# Fitting an antibody to the charged and greasy surface of a cupin

A site that mixes long, charged side chains with hydrophobic ones poses a double problem. Its arginines and lysines need partners that repay the cost of shedding water, while its leucines and prolines need close nonpolar packing. Here that site belonged to a cupin type-2 domain-containing protein from an unclassified Microbacterium, and the binder was an antibody Fv.

Target sequence: MTTDSSRLIAAGTRDLEEQNPFREGRIAPAKAMDGPGFKLRHLAFDAGVVMREHSAPVPLLLHVASGRVLLRIDDAEHELLPGAVFYIAPKVPHEVEASEPSRLLLTLIG

Starting antibody: VH: DVQLQESGPSLVKPSQTLSLTCSVTGDSIGDGAWSWIRKFPGNRLEYMGYVDIFDQTGYNPSLKSRISITRDTSKNQYYLDLNSVTTEDTATYYCANEDGEYWGQGTLVTVSA VL: DIVLTQSPATLSVTPGNSVSLSCRASQSVSSVLHWYQQKSHESPRLLIKFASQSLSGIPSRFSGSGSGTDFTLSINSVETEDFGMYFCQQDYSAIDTFGGGTKLEIK

In silico complex, binder last:
């Protein structure tokens, strides 16, 4: 399957806001891109929303594009601010809570 | 080209459980969120609920004691169970992706004694 | 639940004329409002997302506007294939709701 040599997904957070507006009281998911060997997902969390404990079958890079989230993993809690990058191994359970409206970009590898 | 297809009984008796399957081709259901919607006689649409990539569900409050939406990523299928049906549950049932870009053809389910 | 009120319930139009369909929300849905067309014996078809964003494969004569509580779908120069039902949907609150629909029919 051939793909473009490059693609602009979002030039900044204003593009992310247009592509995936916040939803009241929940997580708004969006498929940012399915690429060769990866999938990029955009999750927009309203304030106070919790993505309950879950895991992915593949390696995961979690990026915070805006806002502030608490990541609970391996019996620890991490405060993640804009620019944060966190690696999660396959099948490791984790939970994410947004203390304020927040945007995450998740790269699923494999 | 994503395709969705509903399957299940067309006739269900009152008090029974209505069970429907949505089969998806052209995309993996594990990568998106998927919904059930129904259209009553008289053209009224009702959003029933969804299941997302993390198996989290959201249900219409009017249905939440009776509805269950589940998925099986190995079969690329997701399911609707609606318990304790009445004649008021007679409708055309659609599966669709959360974005609303892809819908099944719809299946008419009649609840009748 | 957020109630979406569509008006008019039925709109009769001669092909070639332009029309506007109204959707009013009982509370703000920001811009998270979508428009669907449904013809007889067909599944709903997404026309406009997020109030005003166009989609590939949808004729340019369809356009949307509005935010908050008042939304409009405009069809410039209606064609014979445009007759059918039109629904708005809000996807802002915890559970989606649909409007009651507008039937677009030939005058």

All structures and outcomes below are model predictions, and none was checked at the bench. H: and L: mark the antibody's heavy and light chains, numbered sequentially along each; unprefixed residues belong to the target. Each variant was built on, and compared with, the running best, initially the starting antibody.

## H:Asp31Asn and L:Asp96Ser

Neutralizing these aspartates was predicted to weaken binding. In CDR-H1, the salt bridge from H:Asp31 to Lys39 became a hydrogen bond. In CDR-L3, L:Asp96 had paired with Arg26, but serine found no steady partner. Lost charge pairing probably hurt, though neither change was isolated.

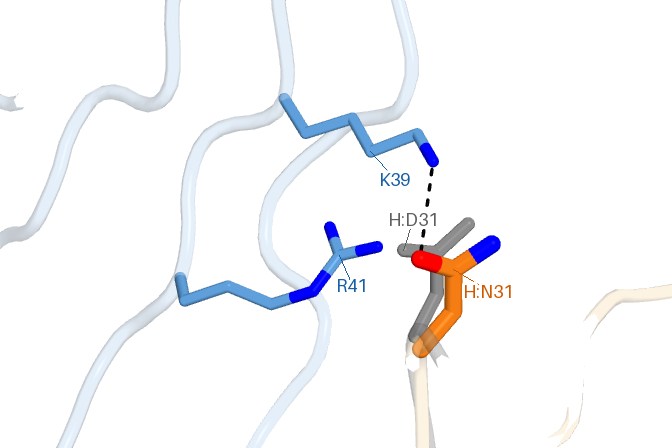
H:Asp31Asn beside Lys39 and Arg41, with the old side chain gray, the new one orange and target residues blue. These views use one predicted model apiece and draw its polar contacts as dashes; a bond that most other predictions lack is treated as absent in the text.

## L:Ser31Lys, L:Phe50Tyr and L:Tyr92Leu

These light-chain changes greatly weakened predicted binding, leaving no reliable complex to inspect. Previously, L:Ser31 had grazed Pro21, L:Phe50 had rested against Pro21 and Arg23, and L:Tyr92 had held Glu24 through packing and a backbone hydrogen bond. A lysine near Arg23 may have been unwelcome.

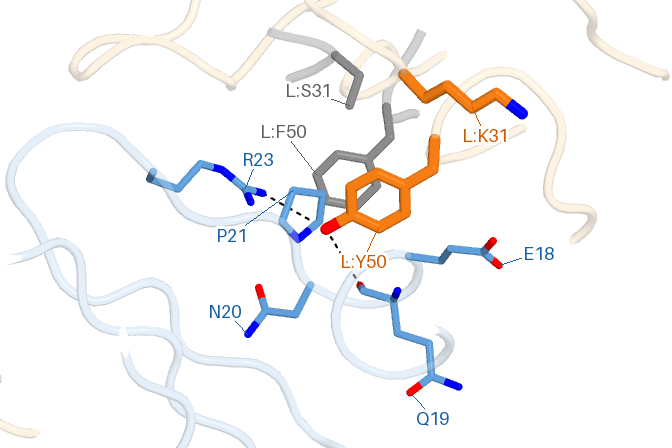
L:Phe50Tyr and L:Ser31Lys near Glu18, Pro21 and Arg23.

## H:Gln56Tyr

A tyrosine at this CDR-H2 position was predicted to weaken binding. Glutamine had only brushed Val50, Met51 and Arg52, whereas tyrosine lay against Arg52 and hydrogen-bonded to its backbone. These added contacts did not explain the loss.

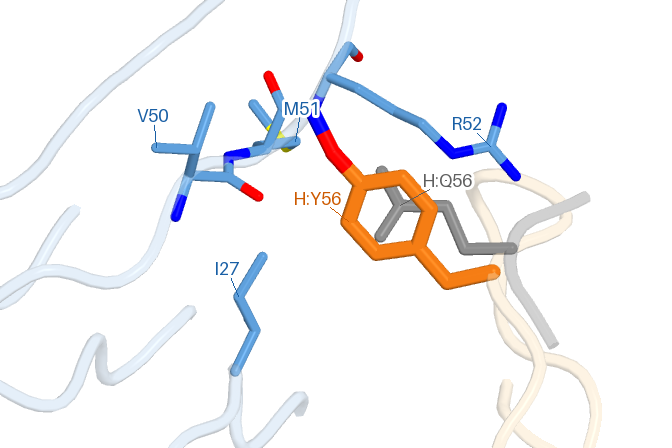
H:Gln56Tyr with Ile27, Val50, Met51 and Arg52.

## H:Phe54Ser, H:Gln56Met and L:Ser93Lys

Predicted binding weakened with this trio. H:Phe54 had packed against Leu43, Met51 and His54 from CDR-H2; the much smaller serine met Met51 and Arg52, probably covering the hydrophobic patch poorly. H:Met56 made only glancing contact. L:Lys93 leaned on Glu24, giving up the backbone hydrogen bond to Arg26.

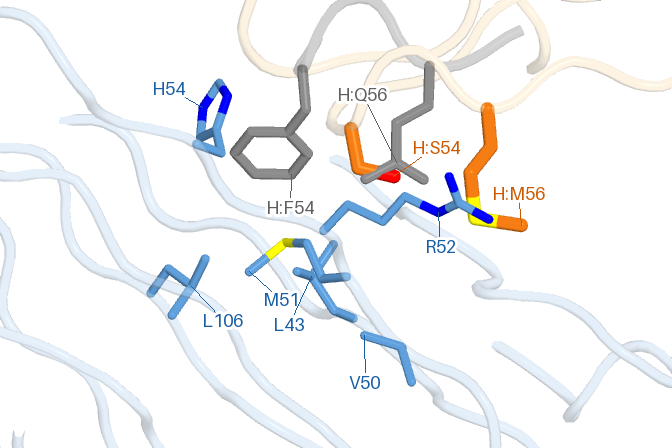
H:Phe54Ser and H:Gln56Met near Leu43, Met51, Arg52 and His54.

## L:Gln53Tyr, L:Tyr92His and L:Ser93Asn

This combination was predicted to weaken binding sharply. The original residues had hydrogen-bonded to Glu18, Glu24 and Arg26, respectively, each bond involving backbone atoms. With no trustworthy model of the new complex, the cause remained unclear.

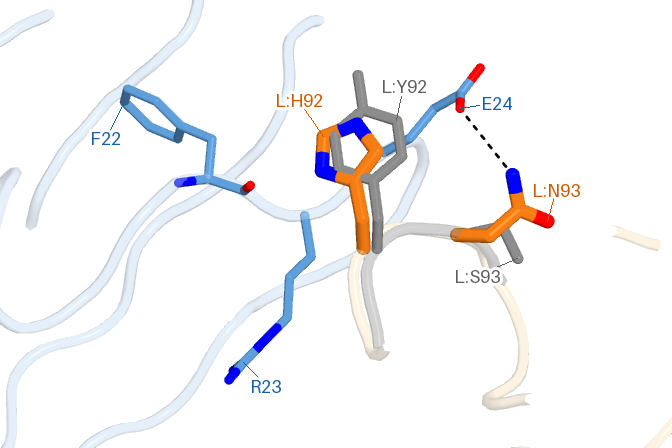
L:Tyr92His and L:Ser93Asn beside Phe22, Arg23 and Glu24.

## H:Asp27His, L:Gln27Arg and L:Ser93Pro

Together, these changes weakened modelled binding severely, and no convincing pose emerged. H:Asp27 had formed a salt bridge with Lys31, while L:Gln27 had no steady contact. Proline lacks an amide hydrogen and restricts the backbone, so it may have disturbed the stretch of CDR-L3 that bonded to Arg26.

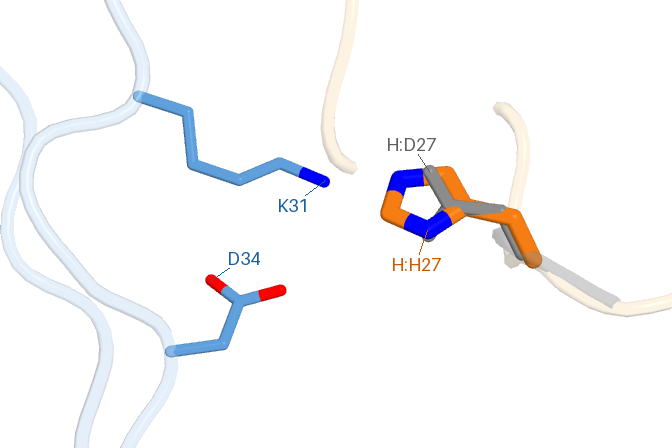
H:Asp27His near Lys31 and Asp34, with the variant laid onto the earlier design's pose.

## H:Asp27His, L:Gln27Asn and L:Asp91Ala

This set was predicted to weaken binding. In CDR-L3, L:Asp91 had formed salt bridges with both Arg23 and Arg26; alanine retained only a backbone hydrogen bond to Arg23. H:His27 lost the Lys31 salt bridge, and L:Asn27 stayed out of contact. Removing acids from a basic surface again seemed costly.

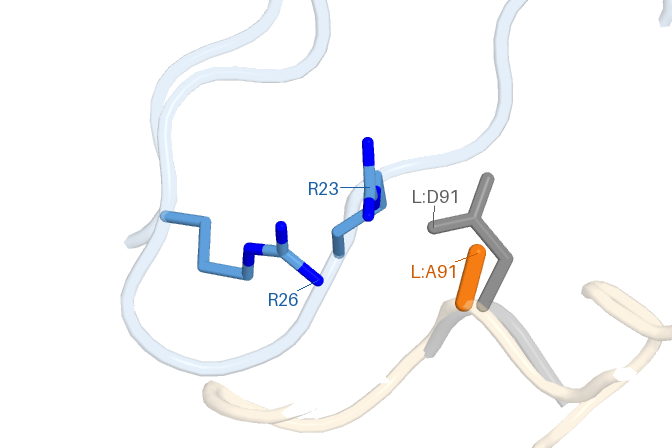
L:Asp91Ala with Arg23 and Arg26.

## H:Gly58Asn

Replacing this CDR-H2 glycine was predicted to strengthen binding, and the variant became the running best. Glycine had made no steady contact, and asparagine merely skimmed Arg26. The benefit may have been indirect: H:Phe54 now reached Leu106, H:Gln56 hydrogen-bonded to the Arg52 backbone, and L:Tyr92 packed against Arg23.

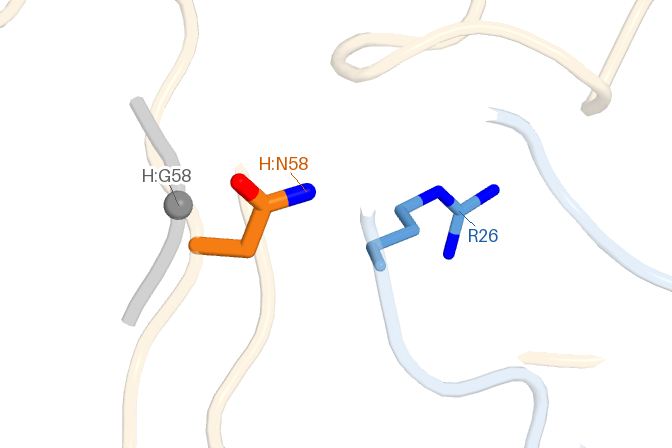
H:Gly58Asn beside Arg26.

## H:Gln56Tyr alongside H:Asn58

On this background, the tyrosine was predicted to weaken binding. Glutamine now both packed against Arg52 and bonded to its backbone, whereas the ring scarcely reached that residue. The change apparently traded a useful contact for very little.

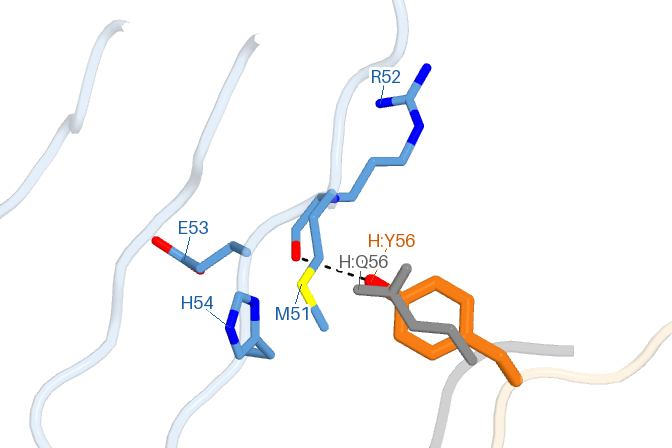
H:Gln56Tyr near Met51, Arg52, Glu53 and His54.

## H:Glu98Tyr

Tyrosine in CDR-H3 left predicted binding essentially unchanged and was not kept. Glutamate had only grazed Pro29 in the running best; tyrosine packed against it and hydrogen-bonded to Arg26. However, L:Asp91 lost its Arg26 salt bridge and L:Tyr92 its Arg23 packing, perhaps cancelling the gain.

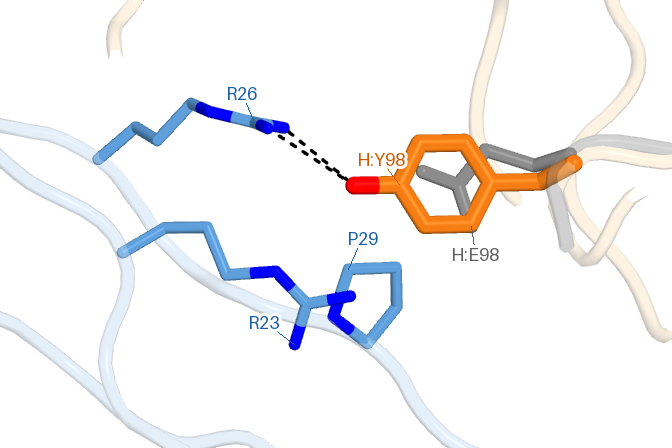
H:Glu98Tyr with Arg23, Arg26 and Pro29.

## H:Asp31Ile and L:Ser31Asp

Computed binding was much weaker with this pair, which gave no dependable pose. H:Asp31 had paired with Lys39 and made a backbone hydrogen bond with Arg41, and isoleucine could not supply its charge. L:Asp31 also introduced an acid where serine had brushed nonpolar Pro21. Either could have contributed.

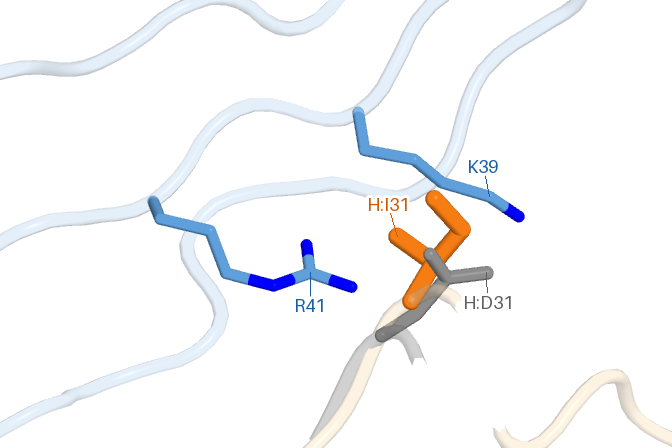
H:Asp31Ile beside Lys39 and Arg41.

## H:Ala33Glu, H:Asp52Ile and H:Glu98Tyr

These heavy-chain changes were predicted to strengthen binding, and all were carried forward. H:Ala33 and H:Asp52 had lacked steady contacts. Now H:Glu33, H:Ile52 and H:Tyr98 all packed against Pro29, with the isoleucine also meeting Ile27 and the tyrosine bonding to Arg26. Nearby, H:Asp31 gained a salt bridge to Arg41, and H:Ile53 reached Leu43 and Leu108.

Swapping an acid for a hydrocarbon plausibly suited this nonpolar strand. Since H:Glu98Tyr alone had been neutral, the gain seemed to need at least one of its companions.

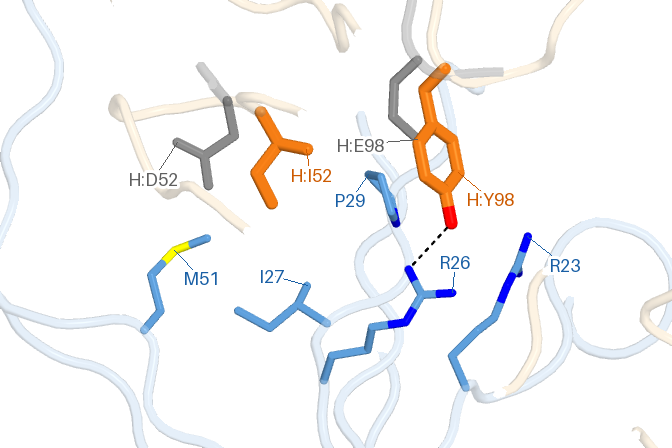
H:Glu98Tyr and H:Asp52Ile around Arg26, Ile27 and Pro29.

## H:Phe54Leu and L:Asp96Gly

Trimming these side chains weakened predicted binding. Leucine kept the ring's contacts with Met51, His54 and Ala56 but missed Ser55 and Leu106, suggesting that hydrophobicity without reach was insufficient. Glycine also abolished the Arg26 salt bridge, so the blame could not be divided.

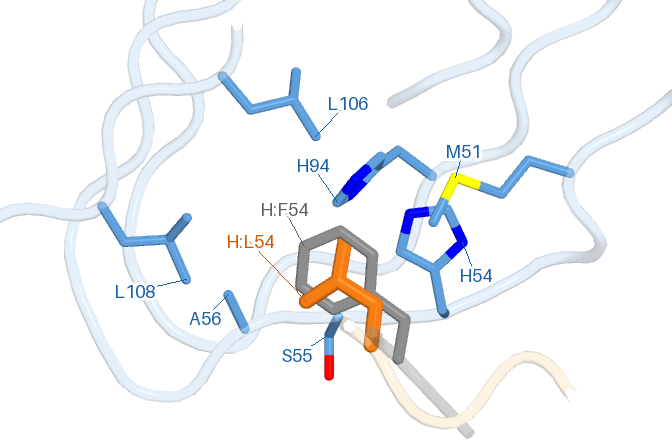
H:Phe54Leu among Met51, His54, Ser55, Ala56 and Leu106.

## H:Ile29Thr and H:Gln56Tyr

This pair was predicted to strengthen binding and joined the running best. Neither residue at H:29, in CDR-H1, made steady target contact. H:Gln56 had touched Met51 and bonded to the Arg52 backbone; tyrosine kept Met51 but turned to Ile27, packing against it and bonding to its backbone. H:Tyr50 also bonded to that backbone, H:Glu33 paired with Arg41, and H:Asn58 settled against Arg26.

The same tyrosine had lowered predicted binding twice without engaging Ile27. Its new fit may have depended on the preceding heavy-chain changes, on H:Thr29, or on both.

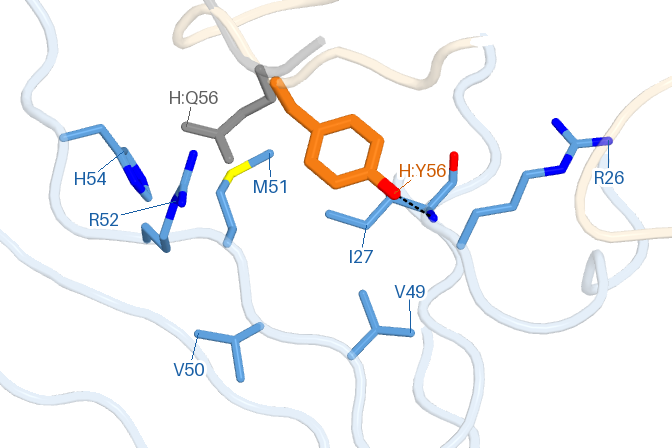
H:Gln56Tyr near Arg26, Ile27, Met51 and Arg52.

## H:Tyr50Glu and L:Ala94Glu

Adding these glutamates was predicted to weaken binding greatly. In CDR-H2, H:Tyr50 had packed against Arg26 and hydrogen-bonded to both it and the Ile27 backbone. Glutamate hardly touched Arg26, and the neighboring H:Tyr56 bond to Ile27 disappeared too. L:Glu94, like alanine, only skimmed Glu24 and Arg26. Extra negative charge apparently could not replace a well-placed ring.

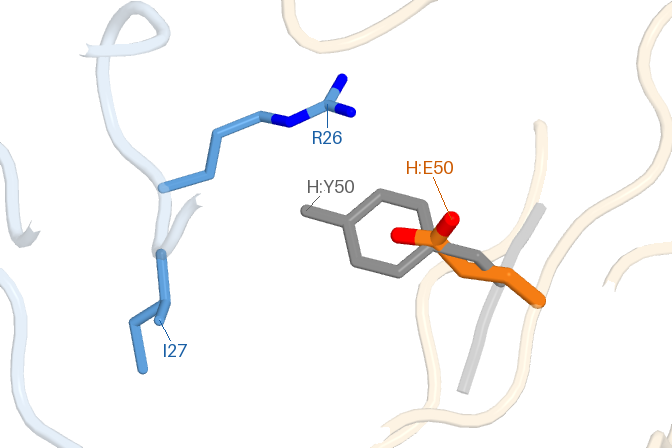
H:Tyr50Glu beside Arg26 and Ile27.

## H:Asp31Phe, H:Ile52Leu and L:Asp96Trp

Modelled binding weakened with these hydrophobic replacements. H:Phe31 packed against Lys39, Pro57, Val58 and Leu108 but forfeited the salt bridges to Lys39 and Arg41. L:Trp96 likewise exchanged charge pairing with Arg26 for packing, while H:Leu52 preserved the Pro29 contact. The added surface seemingly failed to repay the lost charges.

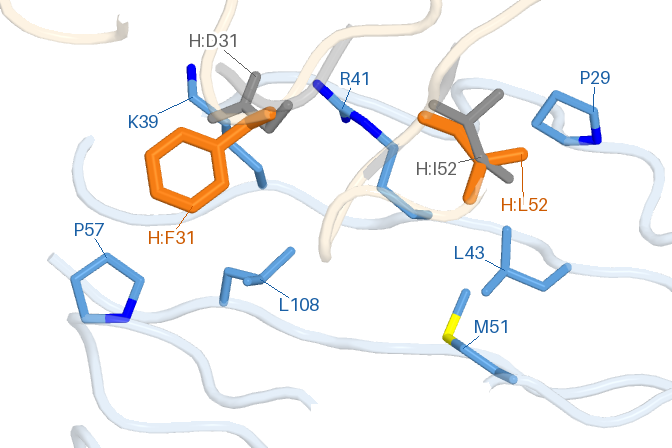
H:Asp31Phe and H:Ile52Leu near Pro29, Lys39, Arg41 and Leu108.

## What the predictions favor

The best design combined H:Ile29Thr, H:Ala33Glu, H:Asp52Ile, H:Gln56Tyr, H:Gly58Asn and H:Glu98Tyr. Its interface was confidently modelled, and it was predicted to bind far more strongly than the starting antibody.

Final antibody: VH: DVQLQESGPSLVKPSQTLSLTCSVTGDSTGDGEWSWIRKFPGNRLEYMGYVIIFDYTNYNPSLKSRISITRDTSKNQYYLDLNSVTTEDTATYYCANYDGEYWGQGTLVTVSA VL: DIVLTQSPATLSVTPGNSVSLSCRASQSVSSVLHWYQQKSHESPRLLIKFASQSLSGIPSRFSGSGSGTDFTLSINSVETEDFGMYFCQQDYSAIDTFGGGTKLEIK

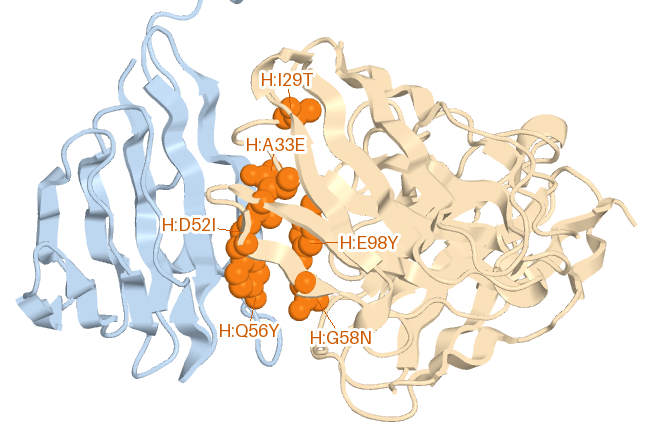
The final complex, with the target pale blue, the binder pale orange and side chains differing from the start as orange spheres.

The predictions favor acids placed where they meet basic partners: H:Asp27 at Lys31, H:Asp31 at Lys39 and Arg41, H:Glu33 at Arg41, L:Asp91 at Arg23 and Arg26, and L:Asp96 at Arg26.

Between these charges, they favor close packing. H:Ile52 and H:Tyr98 covered Pro29, H:Ile53 met Leu43 and Leu108, and the H:Phe54 ring reached from Met51 to Leu106. H:Tyr50 and H:Tyr56 combined packing with hydrogen bonds to the Ile27 backbone, although the latter suited only the later background. Asparagine was preferred over glycine at H:58. On the light chain, L:Phe50 lay against Pro21 and Arg23, while L:Tyr92 and L:Ser93 supplied backbone hydrogen bonds.

The predictions argue against removing the paired aspartates, shrinking H:Phe54, trading H:Tyr50 for an acid, or remodelling the light-chain contacts several at a time. Those warnings came from combined changes, so they apply more firmly to the combinations than to any one residue.